# Substitutions in a nanobody against a SnoaL-like protein

The target was a SnoaL-like domain-containing protein from Actinomycetes.

Target sequence: MAELLGTTSAAVNSMLQRARAQLSELTTSADDVLEPDDPCRRDLLDRYVAAFENADLTTLMHLLTDDAVCELPPDPAPLVGREAIVRFMATECPAFGTCSMDRVSYQGMPAFATYLRAEDGTEHAYSVEALKVTKSGISRIVSHQNPALFDELGLPRVR

Starting nanobody, numbered sequentially: DVQLVESGGGLVQPGGSLRLSCAASGRTFSDQNMGWFRQAPGKAREFVVAISKGGLTIDAVSLEGRFTISRDNAKNTVYLQINSLRPEDTAVYYCASQPPRPGKNDIKDMENAYWGQGTLVTVSS

The two are predicted to dock like this:
Amino acid sequence: MAELLGTTSAAVNSMLQRARAQLSELTTSADDVLEPDDPCRRDLLDRYVAAFENADLTTLMHLLTDDAVCELPPDPAPLVGREAIVRFMATECPAFGTCSMDRVSYQGMPAFATYLRAEDGTEHAYSVEALKVTKSGISRIVSHQNPALFDELGLPRVR
Amino acid sequence: DVQLVESGGGLVQPGGSLRLSCAASGRTFSDQNMGWFRQAPGKAREFVVAISKGGLTIDAVSLEGRFTISRDNAKNTVYLQINSLRPEDTAVYYCASQPPRPGKNDIKDMENAYWGQGTLVTVSS
Repeated sequence: MAELLGTTSAAVNSMLQRARAQLSELTTSADDVLEPDDPCRRDLLDRYVAAFENADLTTLMHLLTDDAVCELPPDPAPLVGREAIVRFMATECPAFGTCSMDRVSYQGMPAFATYLRAEDGTEHAYSVEALKVTKSGISRIVSHQNPALFDELGLPRVR
Repeated sequence: DVQLVESGGGLVQPGGSLRLSCAASGRTFSDQNMGWFRQAPGKAREFVVAISKGGLTIDAVSLEGRFTISRDNAKNTVYLQINSLRPEDTAVYYCASQPPRPGKNDIKDMENAYWGQGTLVTVSS
């Protein structure tokens, strides 16, 4: 279990500081949005799912662009910057490290349908996340934390 | 009831592309989840790709994004675009239609779906 995220704030901050140091050594530029058929896009999305499902903060810092934005409708205040996003994931997101994510496409954008895993082995609909992917990484996440949306998307609420 | 007629199958070379069509008649098309499945010789029918009435699309991860579903509600038609064809893609491809059941749908399963008769795709050099 990702109880490491719940042990102390100091442990989470230390992990984020190590991830920040690694990312500051990378040379990245946001030149182009990746085309839907680009194999690098699918690879980047596969790595994102693995990192999120395994609570791998270091990899998540590498996958997000420096200026990435995460929106959580209907909340009007977005999370700005990859550090803020990863800190939110580590401290506020119940799905981080304890979820199953299905890769989907939503309104032509790459997306994930996220289920929370319960102790009895069942999985419960939690959110749908749409992503903007560029050659330098994920630049935007819009998370719809609304289980009722799964009915419209043809996905089960419990599985 | 819903009737589904697939078309567009045939013989193609490896590396090629093919577009399959599925014309639907009967029930209101726009409120149906639609999917494509395939059955290779000697194998169980497997999920390929689906599109919900709400526009969410899901594909089988093992197919590496080479299969794309789309729908045209005005023409009551769903399409399957197959790119980078490989010999292992040889199969009968089936169109499926499933009415929404809130809370219980799984468009990757298409339980209690209506099925077409299939169209054969053969990938051979």

Nothing was measured experimentally; all structures and binding effects are computational predictions.

## G103N

Binder G103, in CDR3, made a backbone hydrogen bond to target D151. In predicted binding, G103N was a large step backward from the starting design, the initial reference. No reliable complex emerged, perhaps because the loop needs glycine's conformational freedom or has no room for a side chain here.

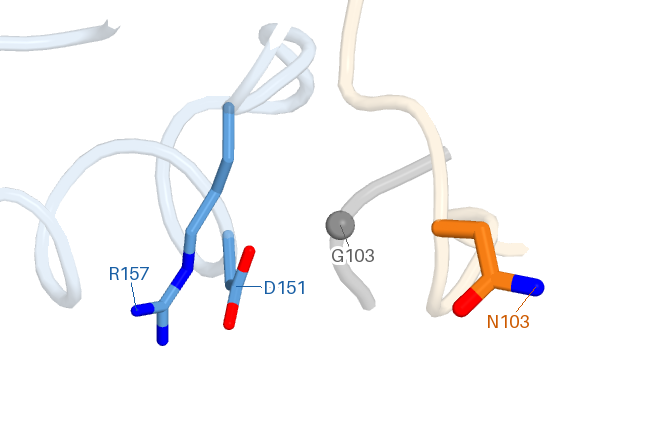
G103N overlaid on the reference pose near target D151 and R157, with the old side chain gray, the new one orange and target residues blue. Each close-up shows one of several predicted models, with close polar atoms joined by dashes; the description keeps to bonds found in a majority of the models.

## N33S, G54R and P102K

Binder N33 (CDR1), G54 (CDR2) and P102 (CDR3) grazed target G154, E152 and D151, respectively. Together, the substitutions sharply reduced predicted binding. The mutant had no dependable pose, despite adding positive charges near acidic target residues, and the individual effects could not be separated.

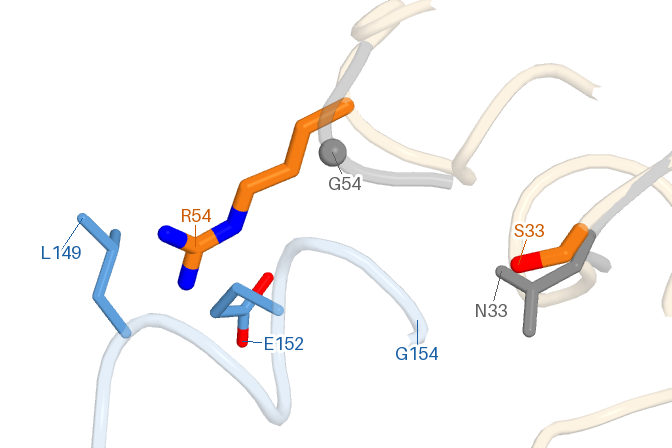
G54R and N33S overlaid on the reference pose near target L149, E152 and G154.

## D106L

Binder D106, in CDR3, lay against target P156. The computed outcome for D106L was a heavy loss, with no convincing complex. Leucine might seem a natural partner for a proline ring, but the aspartate apparently supplied something beyond packing.

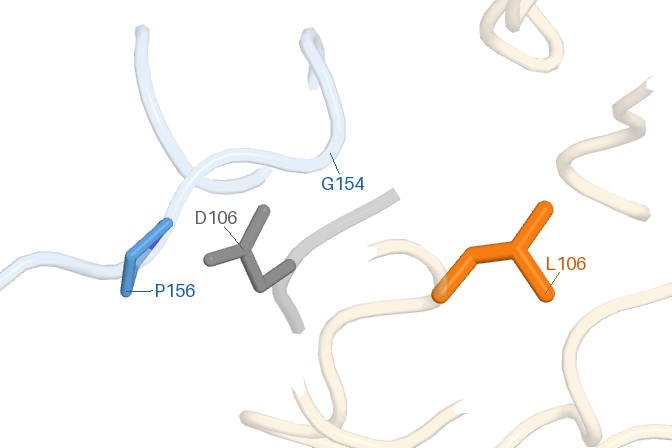
D106L overlaid on the reference pose beside target G154 and P156.

## N33H

Binder N33 only brushed target G154. In modelled binding, N33H was an improvement and became the reference. The histidine packed against G154, probably because a flat ring can cover the backbone that a glycine leaves exposed.

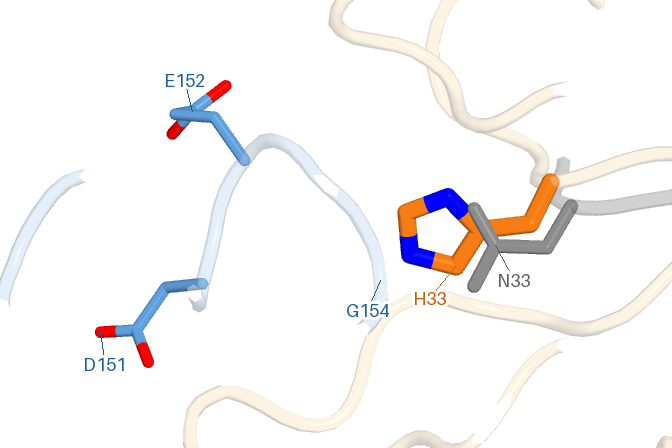
N33H with target D151, E152 and G154.

## D106N

This mutant replaced the binder aspartate resting on target P156 with its amide. Predicted binding fell steeply, and the pose became uncertain. Asparagine has nearly the same shape, which suggests that the carboxylate itself mattered, although D106 had shown no salt bridge to the target.

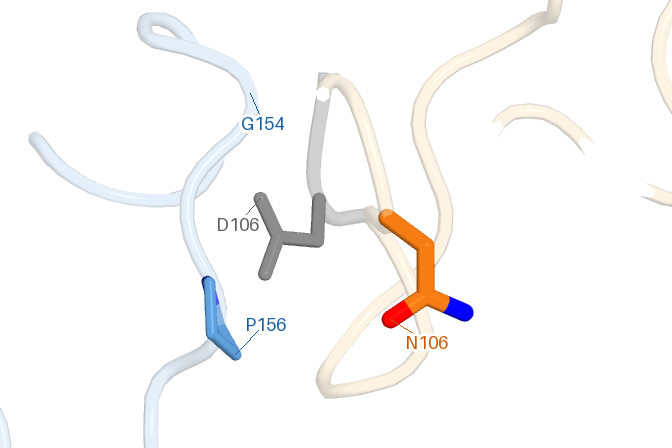
D106N overlaid on the reference pose beside target G154 and P156.

## P100A

Binder P100, in CDR3, had no persistent contact with the target. The predicted result of P100A was a large loss, leaving no trustworthy pose. Contacts do not explain this; the proline may hold the loop in shape.

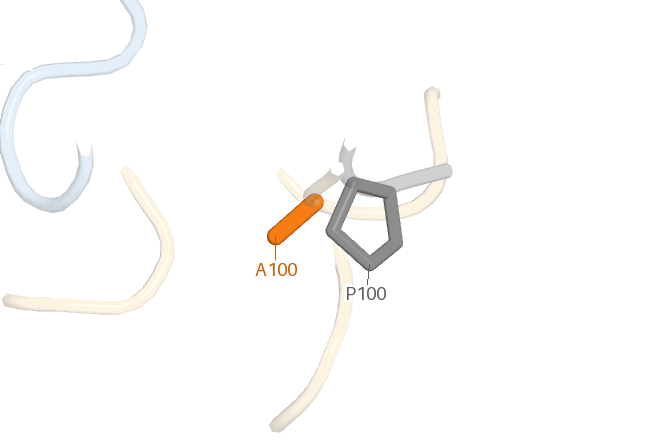
P100A, with no target residue near enough to draw.

## D106S

Here a small hydroxyl side chain replaced binder D106 against target P156. In computed binding, D106S fell far behind the reference, again without a settled complex. Leucine, asparagine and serine all lack the negative charge, which may help organize CDR3.

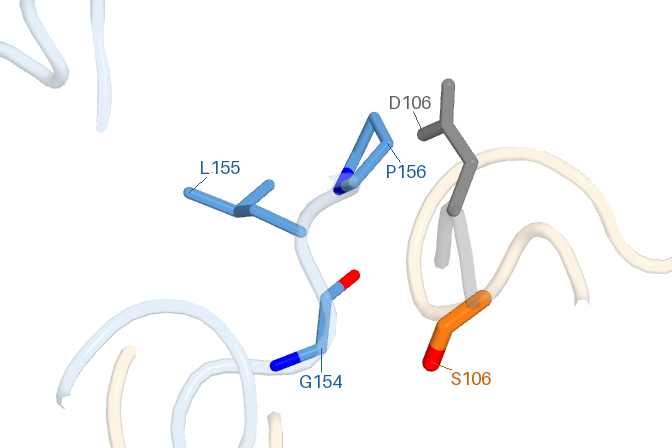
D106S overlaid on the reference pose near target G154, L155 and P156.

## L56V, I58L and D106N

In the binder's CDR2, L56 packed against target V104 and L153, and I58 against V104, while D106 in CDR3 met target P156. The combination greatly reduced predicted binding and gave no credible pose. D106N had done that alone, so little could be inferred about the other substitutions.

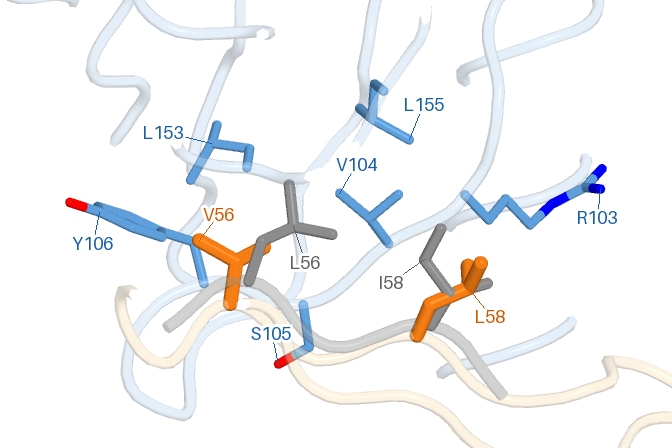
L56V and I58L overlaid on the reference pose near target V104, Y106, L153 and L155.

## I107G

Binder I107, in CDR3, packed on target G154 and shared a backbone hydrogen bond with it. The modelled outcome for I107G was a severe loss, and the nanobody could not be placed reliably. Glycine can still form that bond, so the likely cost was lost packing or a looser backbone.

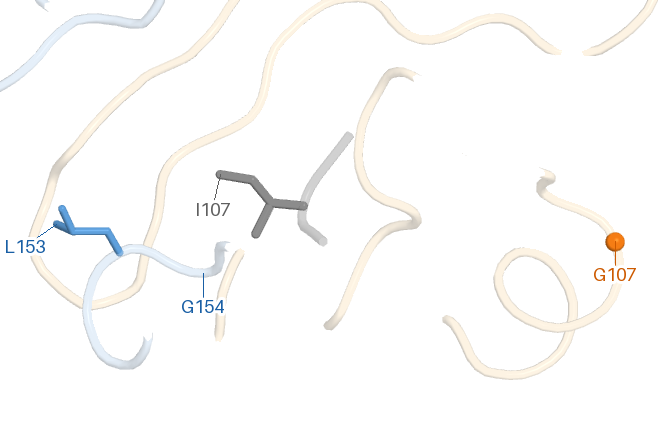
I107G overlaid on the reference pose beside target L153 and G154.

## L56P

Binder L56 bridged target V104 and L153. In predicted binding, L56P was a step backward. Proline kept L153 but lost V104, and binder K53 and G54 lost their packing and backbone hydrogen bond, respectively, with target E152. The ring probably covered the hydrophobic patch less well and constrained CDR2.

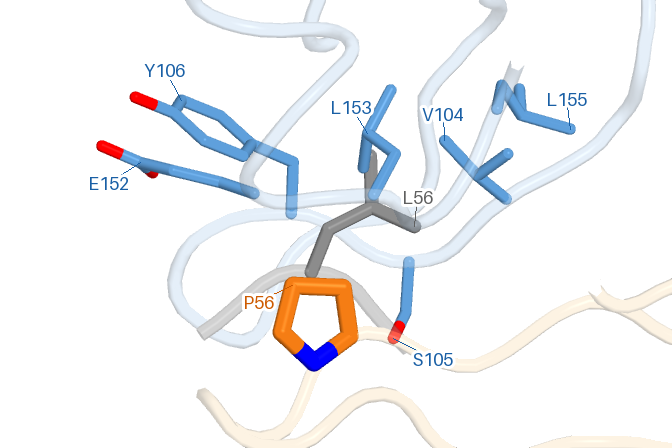
L56P with target V104, Y106, E152 and L153.

## S52N

Binder S52, in CDR2, hydrogen-bonded to the backbone of target E152 and L153 and packed on L153. S52N cut predicted binding drastically, and no well-defined complex remained. Asparagine may simply be too large to sit so close to the target's main chain.

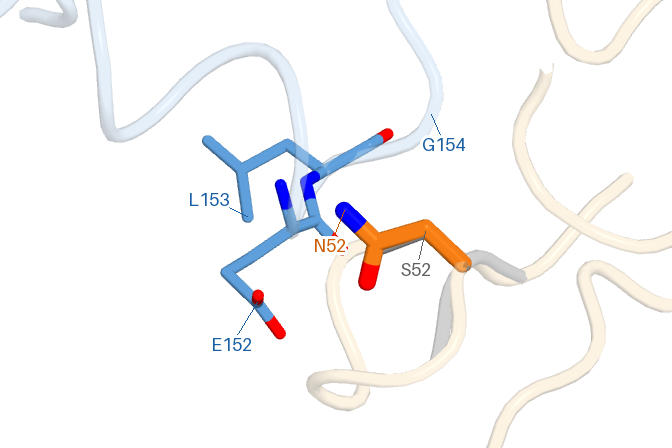
S52N overlaid on the reference pose near target E152, L153 and G154.

## L56V, P99E and R101K

Binder L56 touched target V104 and L153, whereas P99 and R101 in CDR3 made no lasting target contact. The computed outcome was a gain, and this mutant became the reference.

V56 kept both partners and added target Y106, while E99 and K101 still had no regular partner on the target. A β-branched side chain may suit this patch, but none of the substitutions can be credited alone. Binder K53 and G54 again lost their contacts with target E152, so those appeared dispensable.

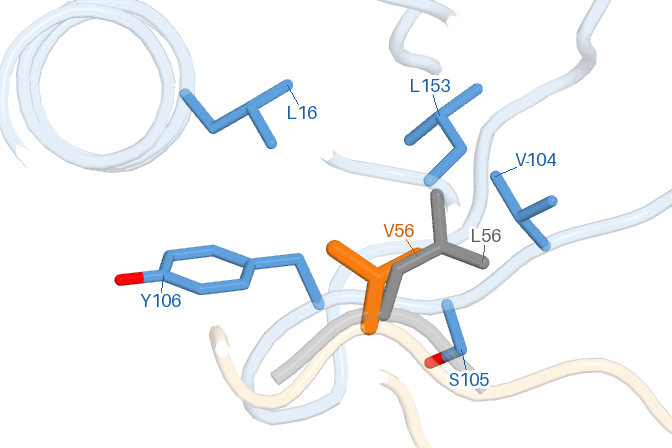
L56V near target V104, Y106 and L153, with the old binder overlaid on the new pose.

## G55H, I58V and D59G

In the binder's CDR2, G55 skimmed target S105 and Y106, I58 packed on V104 and L155, and D59 formed a salt bridge with R42. In predicted binding, the mutant was far weaker than the reference, with no reliable pose. Removing the salt bridge is a plausible cause, but so are crowding at position 55 and thinner packing at 58.

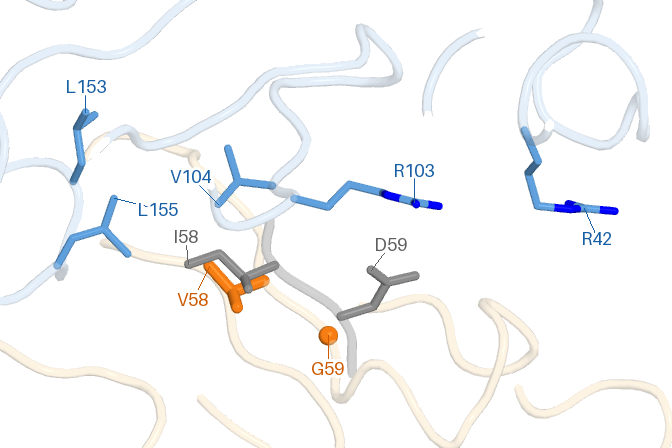
I58V and D59G with target R42, V104, L153 and L155.

## N105Y

Binder N105, in CDR3, lightly touched target G154, L155 and P156. N105Y strongly reduced modelled binding. The tyrosine found no stable contact, and binder G103 lost the backbone hydrogen bond it made to target R157 in the reference. The bulky ring probably displaced the loop.

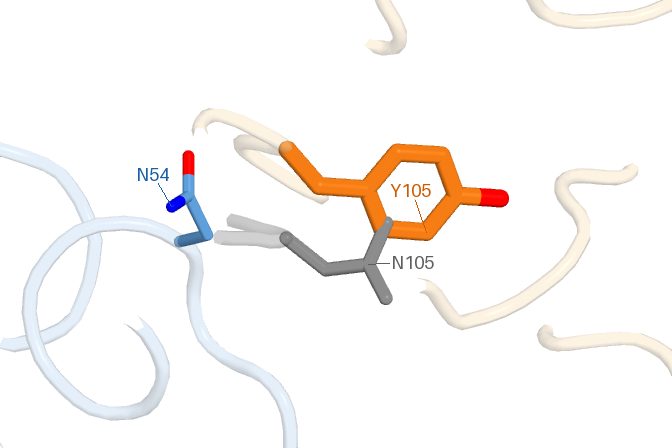
N105Y near target N54, with the old binder overlaid on the new pose.

## I107V

Binder I107 held target G154 through packing and a backbone hydrogen bond. The predicted outcome for I107V was a gain, making it the new reference. Valine retained both interactions, so the contacts do not explain the difference. Unlike glycine, it keeps a branched hydrophobic side chain, and its smaller size may fit more comfortably.

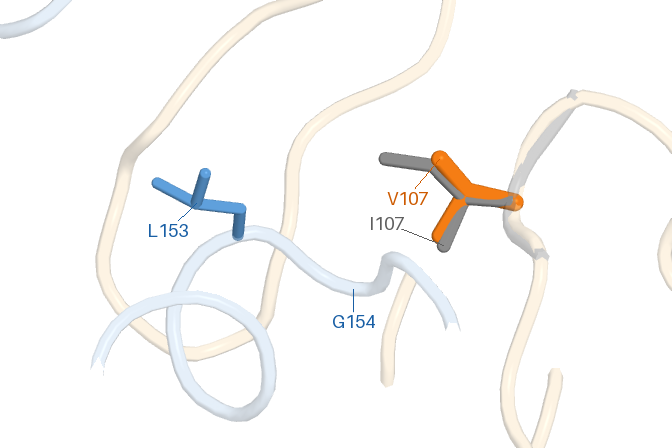
I107V beside target L153 and G154.

## D109N

Binder D109, in CDR3, had no consistent target contact. In computed binding, D109N was neither a gain nor a loss, and the reference stood. The asparagine made no steady contact either, although binder S52 lost its packing on target L153 and binder G103 its bond to target R157. This charge seemed unimportant, and losing the R157 bond probably did not by itself explain the N105Y result.

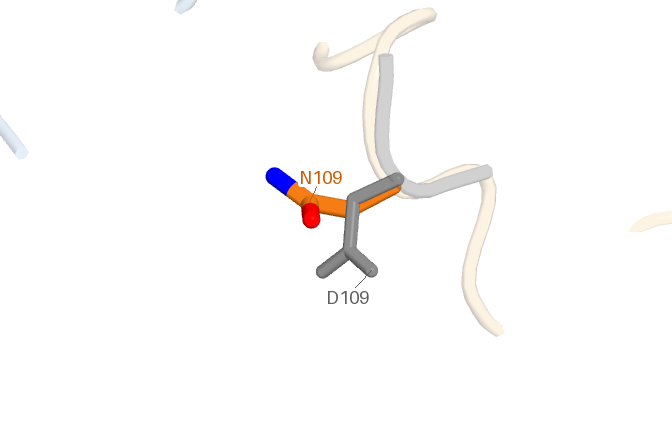
D109N, with no target residue near enough to draw.

## I58L, P100A and D106N

Binder I58 packed on target V104 and L155, P100 made no regular contact, and D106 rested on target P156. Predicted binding dropped sharply, and no pose was convincing. P100A and D106N had each been very damaging alone, so the effect of I58L remained unknown.

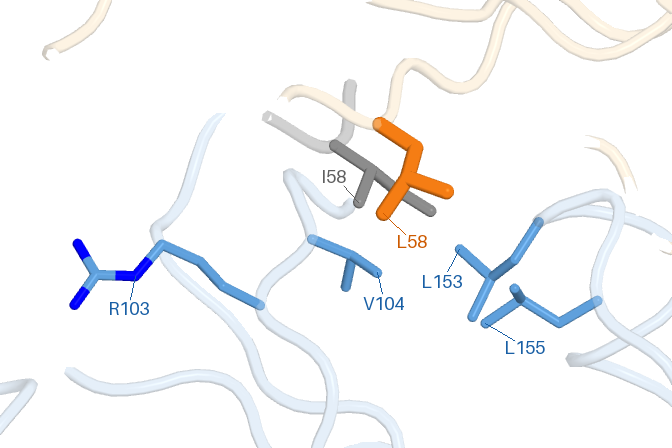
I58L with target R103, V104, L153 and L155.

## S52A

Binder S52 hydrogen-bonded to the backbone of target E152 and packed on L153. The modelled outcome for S52A was a wash, and the reference was kept. Alanine gave up the hydrogen bond but preserved the packing. Taken with S52N, this suggests that small size mattered more than the hydroxyl.

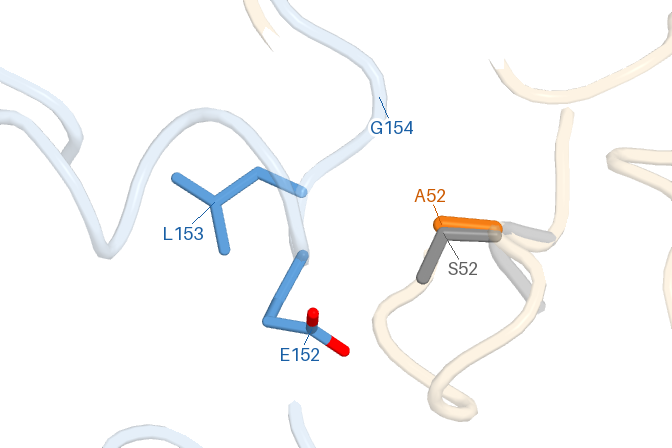
S52A with target E152, L153 and G154.

## The final design

The best design carried N33H, L56V, P99E, R101K and I107V. Its predicted binding was far better than that of the starting nanobody, and its interface was modelled with confidence.

Final sequence: DVQLVESGGGLVQPGGSLRLSCAASGRTFSDQHMGWFRQAPGKAREFVVAISKGGVTIDAVSLEGRFTISRDNAKNTVYLQINSLRPEDTAVYYCASQEPKPGKNDVKDMENAYWGQGTLVTVSS

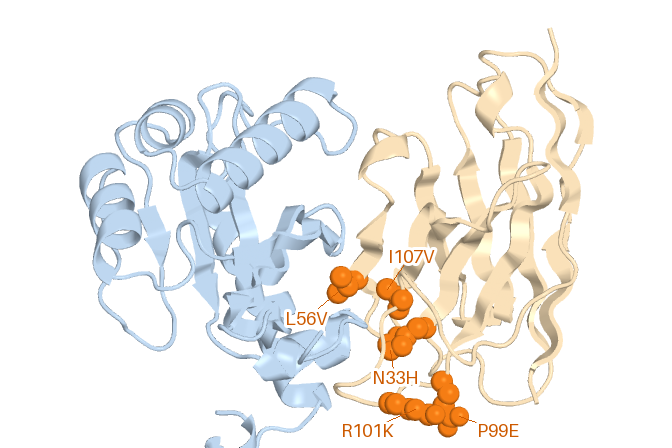
The whole final complex, with the target pale blue, the binder pale orange and side chains that differ from the start as orange spheres.

## What this target wants from a binder

The predictions favored close coverage of the target segment from D151 to R157, especially the exposed backbone at G154. Binder H33, N105 and V107 converged on that glycine, with V107 also bonding to its backbone. Histidine was preferred to asparagine at 33, and valine to isoleucine at 107. Nearby, binder P102 packed on target D151, G103 hydrogen-bonded to D151 and R157, and D106 lay on P156. Glycine at 103 and aspartate at 106 outperformed every replacement tried.

In CDR2, the models favored a small residue at binder position 52 against target L153, and branched hydrophobic residues at 56 and 58 over the patch formed by target V104, Y106, L153 and L155. Binder T57 paired its backbone with target S105. Salt bridges joined binder D59 to target R42 and binder K108 to target D102, although K108 also lay near the like charge of target R159. Positions 57, 58, 59 and 108 were never changed singly, so their requirements are inferred from contacts.

The predictions argued against extra bulk at binder positions 52, 103 and 105, proline at 56, glycine at 107 and loss of the charge at 106. They also favored keeping binder P100, which probably supports CDR3 without steadily touching the target.